# Editing a minibinder against a phage head-tail connector protein

The target is a phage gp6-like head-tail connector protein, from a bacterial source. The site is a mostly helical surface with an adjoining loop, and the 76-residue minibinder meets it with its second and third helices.

Target sequence: MRLKVIVPPASEPVSLQEMCAYLRLDCDEEQSLIGQLIKAARQYCEDFQHRAYLRQTLELVDRPMNNILELPRSENLQEVLSVSNATLNNVGYTVVQDLLARLCFTAEKNNVTVRYVTGVEDAAGVDEQVKLAIRMLVAHWFENRTAVSFGNTIPREVPLAVKALLEPGRIITL

Starting binder: SGEEERKVRELLERLYKLADEVRASGLDPHNATVLEYGAQDIEEAVRREDPNQTFVHSLNGRMLVDFFAEEVRKAQ

The two are predicted to dock like this:
């Protein structure tokens, strides 16, 4: 299975202004760093929960099992853009939406490539506990930046409270 | 400083008390676990005598209090 982001979200669940207010900072001096930390925190939370928060385009390359293919992070599936295989640019399918979306094929045993749009349209639709987790992570990494804890050294533990905030929304995959 | 130690102790007491309030409120009891883990993050930083970690976990702890105190209020 290979999953990648083709079009990233156009915005973040927590704005730069919100985060600077949280940290009690003048954003002008730290704007680039805080913006990078928001993106990293959102990606961490998405990876932890196996979710896509804001509207984005994903590409999955995977093999159906019993002619069924579950789309990762499709809890808010908006559109299936394309389904192809090695020989066809337009493979026939039907969609069943449960917690995650499943593509159902007549007979597909080999890899298919699926591009799909998933996530909610704006930050108001993102769970408030997720936004709190993002703010807590950004604060944690920002305050530890002089200890070289942000991605460039041996990773530091994420706070217990952050993992606990994220756990109820975690989607079990596989 | 003694004042900073008092502020941290008061925050810890507030976190644990609010966790009990969450359990009494009809909200998902997992929210109480979140508050208690926030307190444990602070307590570990204090035990390690790490003032930077104590500061950041206290900042996040105060935000947990603000968030869940409002959730408890709305549930009542």
């Amino acid at each position: 299975m290979r999953l990648k982001v083709i079009v990233p979200p156009a915005s973040e669940p927590v704005s730069l202004q919100e985060m600077c207010a949280y940290l009690r900072l003048d954003c002008d001096e730290e704007q680039s760093l805080i913006g990078q930390l928001i993106k990293a925190a959102r990606q961490y939370c998405e990876d932890f929960q196996h979710r896509a928060y804001l509207r984005q385009t994903l590409e999955l390359v995977d093999r159906p099992m019993n002619n069924i293919l579950e789309l990762p992070r499709s809890e808010n599936l908006q559109e299936v853009l394309s389904v192809s295989n090695a020989t066809l640019n337009n493979v026939g399918y039907t969609v069943v939406q449960d917690l995650l979306a499943r593509l159902c094929f007549t007979a597909e045993k080999n890899n298919v490539t699926v591009r799909y749009v998933t996530g909610v349209e704006d930050a108001a639709g993102v769970d408030e506990q997720v936004k709190l987790a993002i703010r807590m992570l950004v604060a944690h990494w920002f305050e530890n930046r002089t200890a070289v804890s942000f991605g460039n050294t041996i990773p530091r533990e994420v706070p217990l409270a952050v993992k606990a905030l994220l756990e109820p929304g975690r989607i079990i995959t596989l | 400083s003694g004042e900073e130690e008092r502020k941290v102790r008061e925050l810890l007491e507030r976190l644990y008390k609010l966790a009990d309030e969450v359990r009494a409120s009809g909200l998902d009891p997992h929210n109480a676990t979140v508050l208690e883990y926030g307190a444990q993050d602070i307590e570990e930083a204090v035990r390690r005598e790490d003032p930077n970690q104590t500061f950041v976990h206290s900042l996040n702890g105060r935000m947990l209090v603000d968030f869940f105190a409002e959730e408890v209020r709305k549930a009542q």

All structures and binding effects here come from computation, not from measurement. Each trial makes one edit to the incumbent, the best binder so far, and is compared with it.

## Trial 1: F67Q

What does F67Q do in helix 3? It is predicted to be harmful, so the starting design stays. The phenylalanine ring lies against target E128, Q129 and L132, while glutamine reaches only L132. A flexible, polar side chain seems a poor substitute for that broad face.

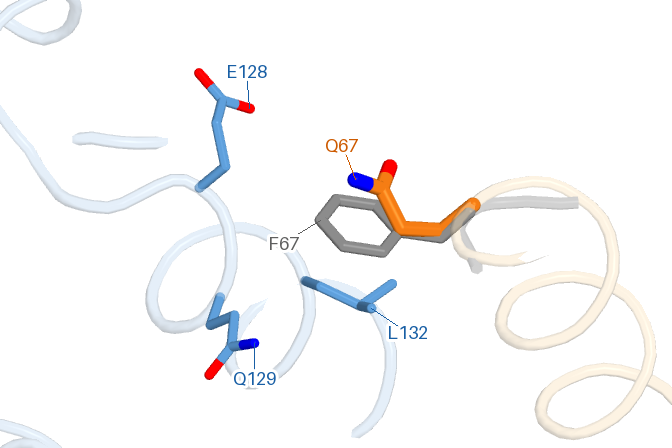
F67Q beside target E128, Q129 and L132, with the old side chain gray, the new one orange and target residues blue. Here and below, any dashes link polar atoms that lie close in one sampled model; the text follows the consensus of the predictions, so the two can differ.

## Trial 2: D41E

How does D41E fare in helix 2? Predicted binding is stronger, making this the new incumbent. Both acids touch target P159 and L160 and hydrogen-bond to the backbone of L160 and A161. Elsewhere, binder M63 picks up target R135 and M136, while binder H57 leaves target P159. The extra methylene may let the binder settle differently while keeping its backbone anchor.

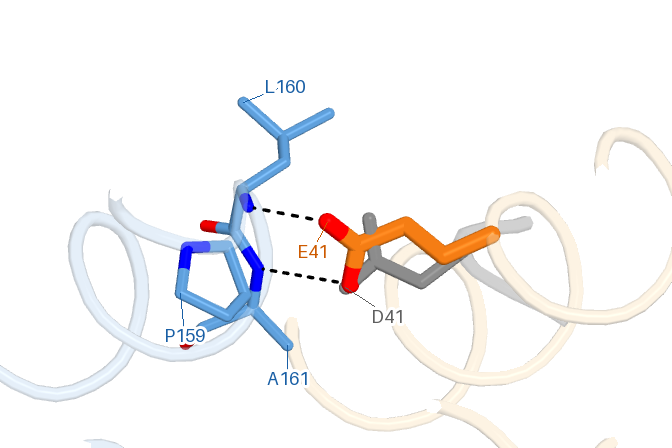
D41E with target P159, L160 and A161.

## Trial 3: N31D

What follows from N31D, which turns an amide into an acid? The variant scores far below the incumbent and is dropped. In helix 2, N31 hydrogen-bonds to target Q129; with aspartate, the binder cannot be placed reliably. Losing a hydrogen-bond donor or adding a charge could be responsible.

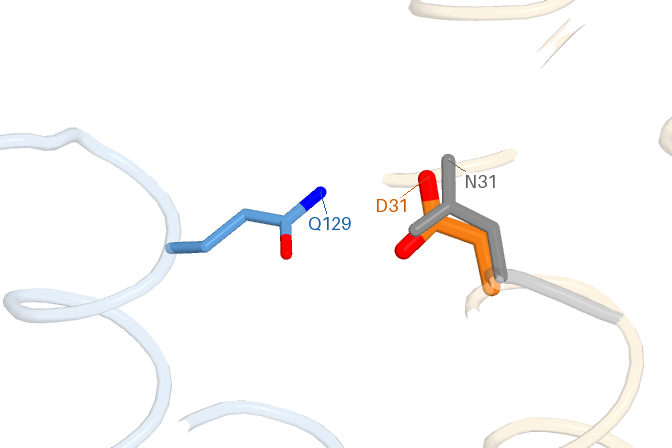
N31D overlaid on the incumbent's pose, near target Q129.

## Trial 4: H30L

And H30L, one position earlier? Predicted binding is weaker, so histidine stays. H30 rests against target A164 and P168 and hydrogen-bonds to the A164 backbone. Leucine, whose side chain cannot make that bond, keeps only P168. Binder E41 also loses its bond to target A161, so the cost may extend along helix 2.

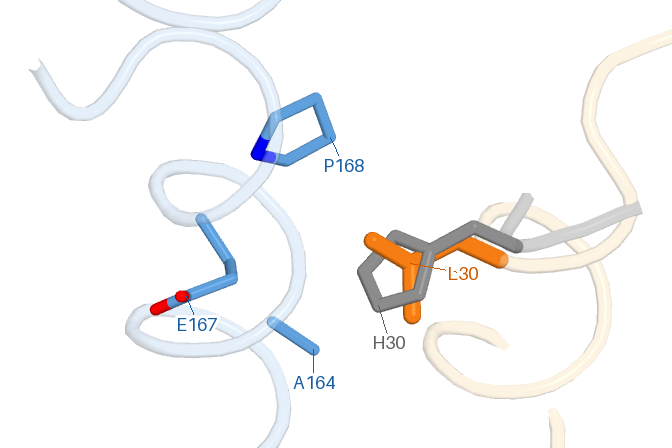
H30L with target A164, E167 and P168.

## Trial 5: Y37E

Does Y37E change the picture? It is predicted to be harmful and is discarded. From helix 2, tyrosine covers target L160, A161 and A164, whereas glutamate touches just A161. This nonpolar patch probably suits a wide ring better than a charged group that prefers water.

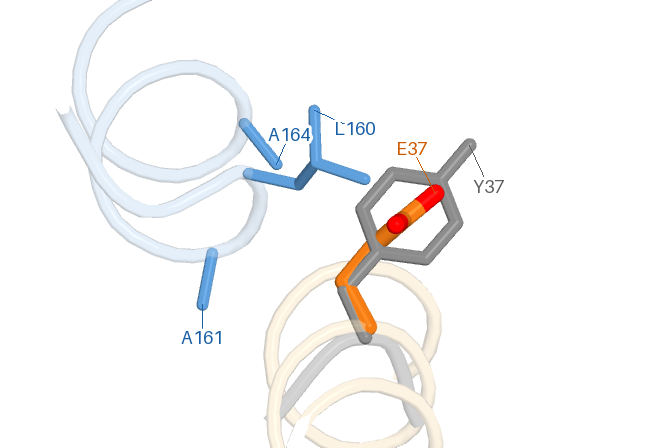
Y37E beside target L160, A161 and A164.

## Trial 6: V34L

What comes of adding one carbon with V34L? Predicted binding is far weaker, and the incumbent stands. Valine sits against target A164 and L165, but the leucine variant has no dependable bound arrangement. The spot may be fitted to valine's compact shape, though there are no trustworthy new contacts to confirm it.

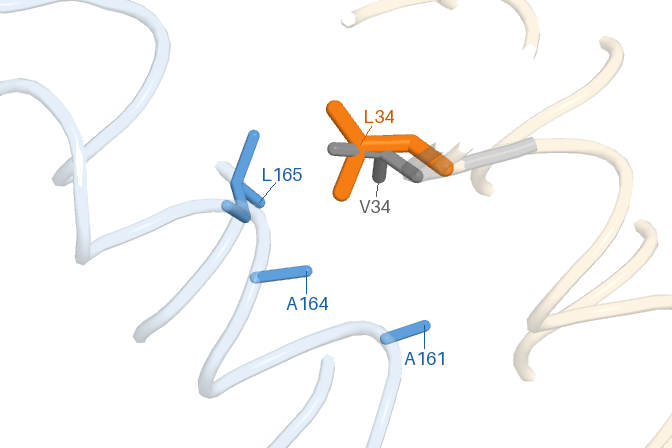
V34L with target A161, A164 and L165.

## Trial 7: L64P

How does helix 3 respond to L64P? The design scores far below the incumbent and is set aside. Leucine contacts target M136; with proline, the binder's placement becomes uncertain. Proline lacks the backbone NH that a helix uses for hydrogen bonding, so it may distort the helix as well as remove a hydrophobic contact.

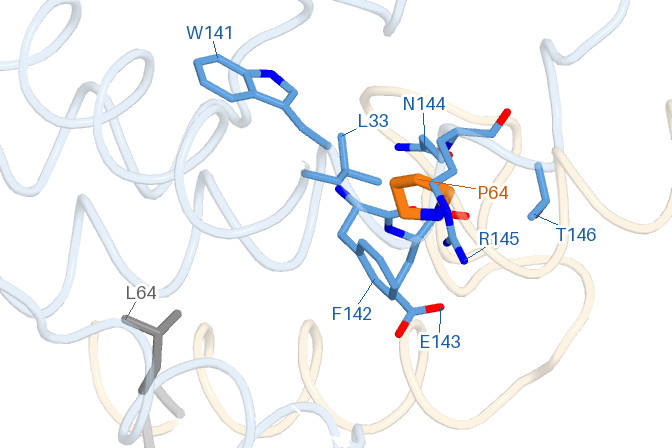
L64P overlaid on the incumbent's pose, with target L33 and W141 through T146.

## Trial 8: V34N

What about V34N? It is predicted to be very harmful, and valine stays. Asparagine still touches target A164 and L165 and even bonds to the L165 backbone. However, binder H30 loses its bond to target A164, and binder E41 loses both its contact with target P159 and its bond to A161. Taken with V34L, this suggests that both shape and nonpolar character matter here.

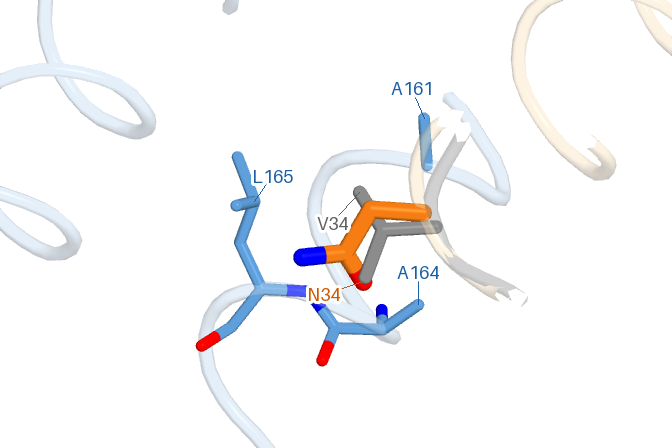
V34N beside target A161, A164 and L165.

## Trial 9: N52Q

Does N52Q make a difference in helix 3? It scores above the incumbent and replaces it, carrying D41E along. Asparagine has no lasting contact with the target, while glutamine hydrogen-bonds to the backbone of target E143. One more methylene apparently brings the same amide within reach.

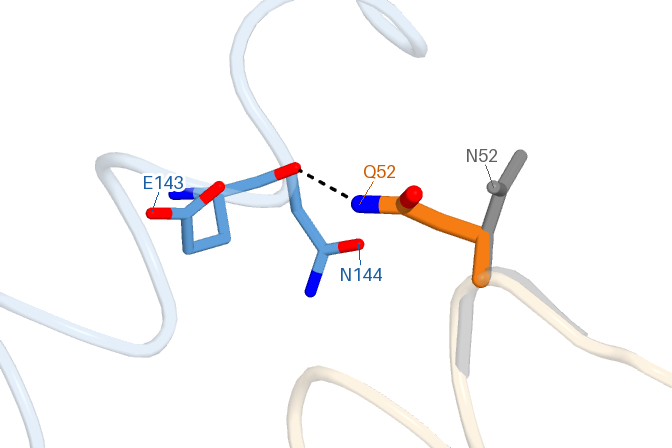
N52Q with target E143 and N144.

## Trial 10: K17R

What is the effect of K17R in helix 1? It is predicted to be harmless but brings no gain, so lysine stays. Neither side chain keeps contact with the target, and both are positively charged, which fits the unchanged result.

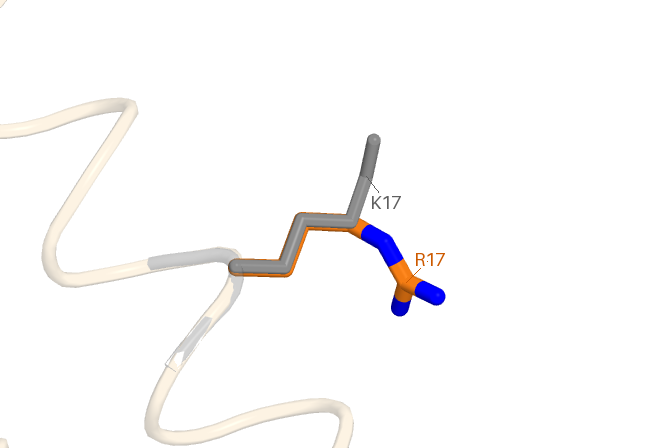
K17R, with no target residue close enough to draw.

## Trial 11: V56H

How does V56H fare in helix 3? Predicted binding is weaker, and the edit is dropped. Valine touches target H140 and E143. Histidine leaves H140 and bonds to the E143 backbone, while binder Q52 loses its own bond there and binder F55 loses contact with that residue. The new bond seems to come at its neighbours' expense.

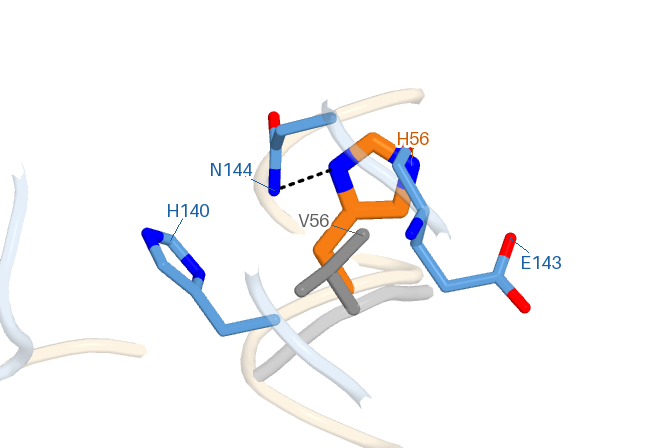
V56H with target H140, E143 and N144.

## Trial 12: V56Y

And V56Y at the same position? It scores below the incumbent, which stays. Tyrosine touches target E143 and N144 and bonds to the E143 backbone, but gives up H140. Binder Q52 and N60 lose their bonds to the target backbone at E143 and M136, and binder F68 leaves target Q129. Both rings may be too bulky here.

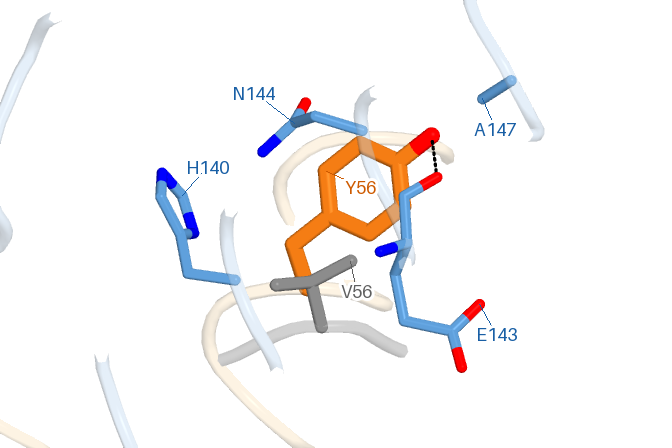
V56Y among target H140, E143, N144 and A147.

## Trial 13: V56S

What does V56S do? It is predicted to be helpful, and joins D41E and N52Q in the incumbent. Serine replaces valine's packing with hydrogen bonds to target H140 and N144, and binder H57 now touches target H140 and P159. Unlike the rings, a small hydroxyl group seems able to engage this polar spot without crowding its neighbours.

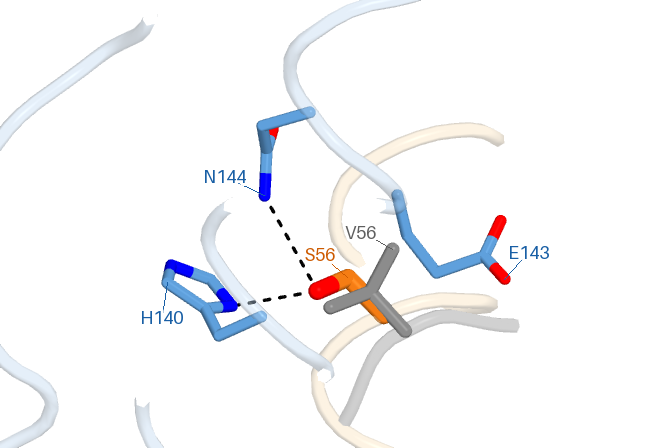
V56S with target H140, E143 and N144.

## Trial 14: M63L

Does M63L matter to helix 3? Predicted binding is about the same, so methionine is retained. Both side chains lie against target Y22, R135 and M136, suggesting that either hydrophobic shape serves. A new hydrogen bond between the binder's L59 backbone and target Y22 brings no evident benefit.

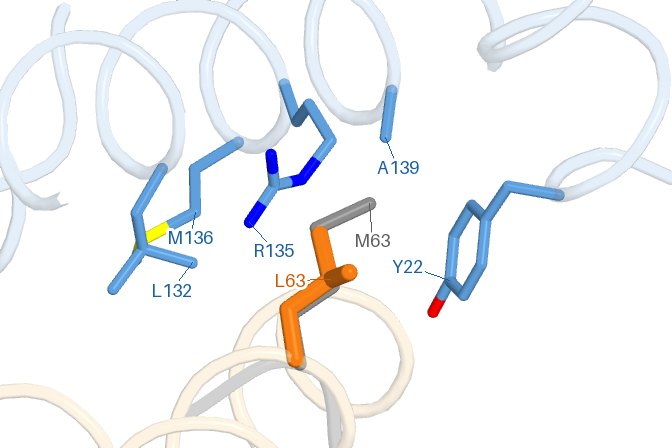
M63L among target Y22, L132, R135, M136 and A139.

## Trial 15: Y37F

What happens when Y37F removes a hydroxyl? The variant scores about level with the incumbent and is not adopted. Phenylalanine covers target L160, A161 and A164 just as tyrosine does. Read alongside Y37E, this points to the ring as the useful part.

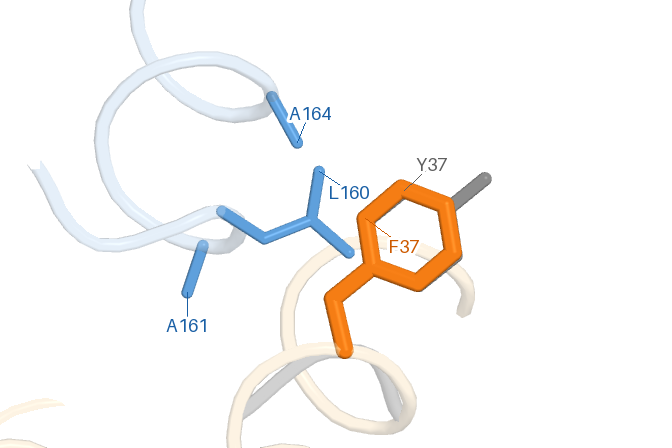
Y37F beside target L160, A161 and A164.

## Trial 16: H30Y

How does H30Y compare? It is predicted to be harmless, without improving on histidine, which stays. Tyrosine preserves the contacts with target A164 and P168 and the bond to the A164 backbone. Since leucine lost that bond and scored lower, a ring able to hydrogen-bond looks like the shared advantage.

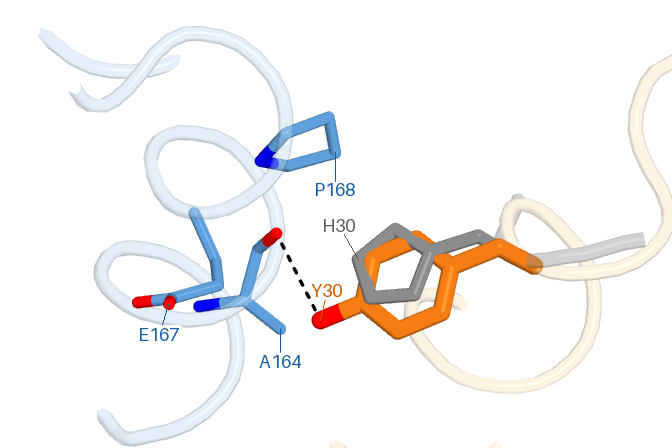
H30Y with target A164, E167 and P168.

## Trial 17: N60L

What does N60L bring to helix 3? Predicted binding is essentially unchanged, and asparagine stays. In the incumbent, N60 simply touches target M136, without the hydrogen bonds it made in the starting design. Leucine also reaches target H140 and P159; the contacts do not explain why this yields no gain.

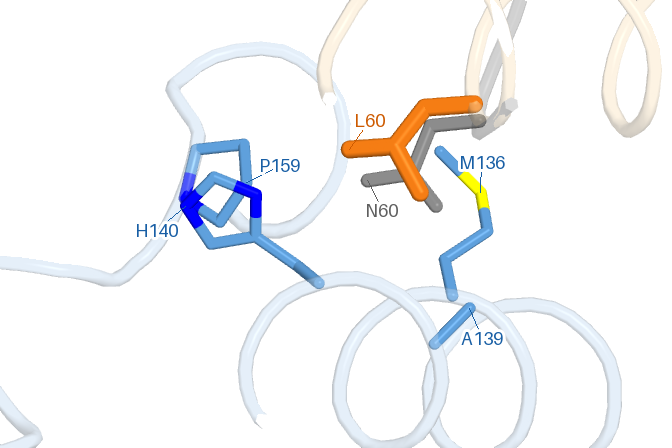
N60L among target M136, A139, H140 and P159.

## Trial 18: N60W

What about N60W? It is predicted to be very harmful and is discarded. Tryptophan reaches the same target residues as leucine and bonds to the M136 backbone. But binder S56 loses its bond to target H140, and binder H57 loses target H140 and P159. The large ring probably displaces interactions worth more than its own.

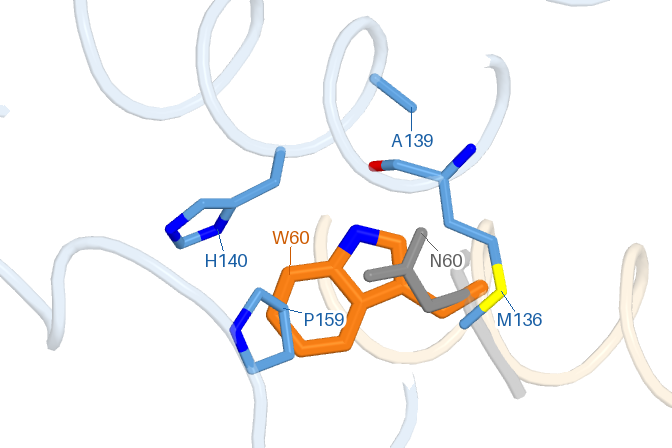
N60W among target M136, A139, H140 and P159.

## The final design: D41E/N52Q/V56S

The best design overall carries D41E/N52Q/V56S. It scores far above the starting binder, and its interface is predicted with confidence.

Final binder: SGEEERKVRELLERLYKLADEVRASGLDPHNATVLEYGAQEIEEAVRREDPQQTFSHSLNGRMLVDFFAEEVRKAQ

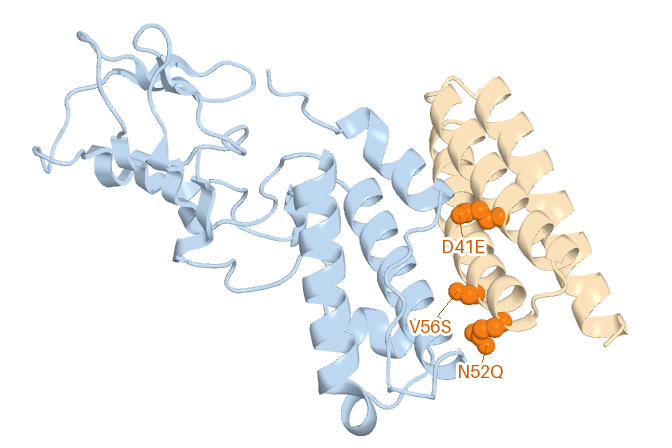
The final complex, with the target pale blue, the binder pale orange and the side chains that differ from the start as orange spheres.

## What this target wants from a binder

On binder helix 2, the predictions favor nonpolar packing flanked by hydrogen bonds. Compact V34 and an aromatic ring at 37, tyrosine or phenylalanine, cover target L160, A161, A164 and L165. On one side, histidine or tyrosine at 30 bonds to the target backbone and N31 bonds to target Q129. On the other, glutamate is preferred to aspartate at 41, where it holds the backbone of target L160 and A161.

On binder helix 3, they favor glutamine at 52 and a small, polar serine at 56, facing target H140, E143 and N144. Farther along, binder position 60 accepts asparagine or leucine, and 63 accepts methionine or leucine. Binder L64 and F67 supply hydrophobic contact with target M136 and L132, though each is compared with only one alternative.

The predictions argue against acids at binder positions 31 and 37, leucine at 30, leucine or asparagine at 34, bulky rings at 56 and 60, proline at 64 and glutamine at 67. Several of these edits make a new hydrogen bond and still weaken predicted binding, so judge a side chain by what its neighbours keep as well as by what it adds.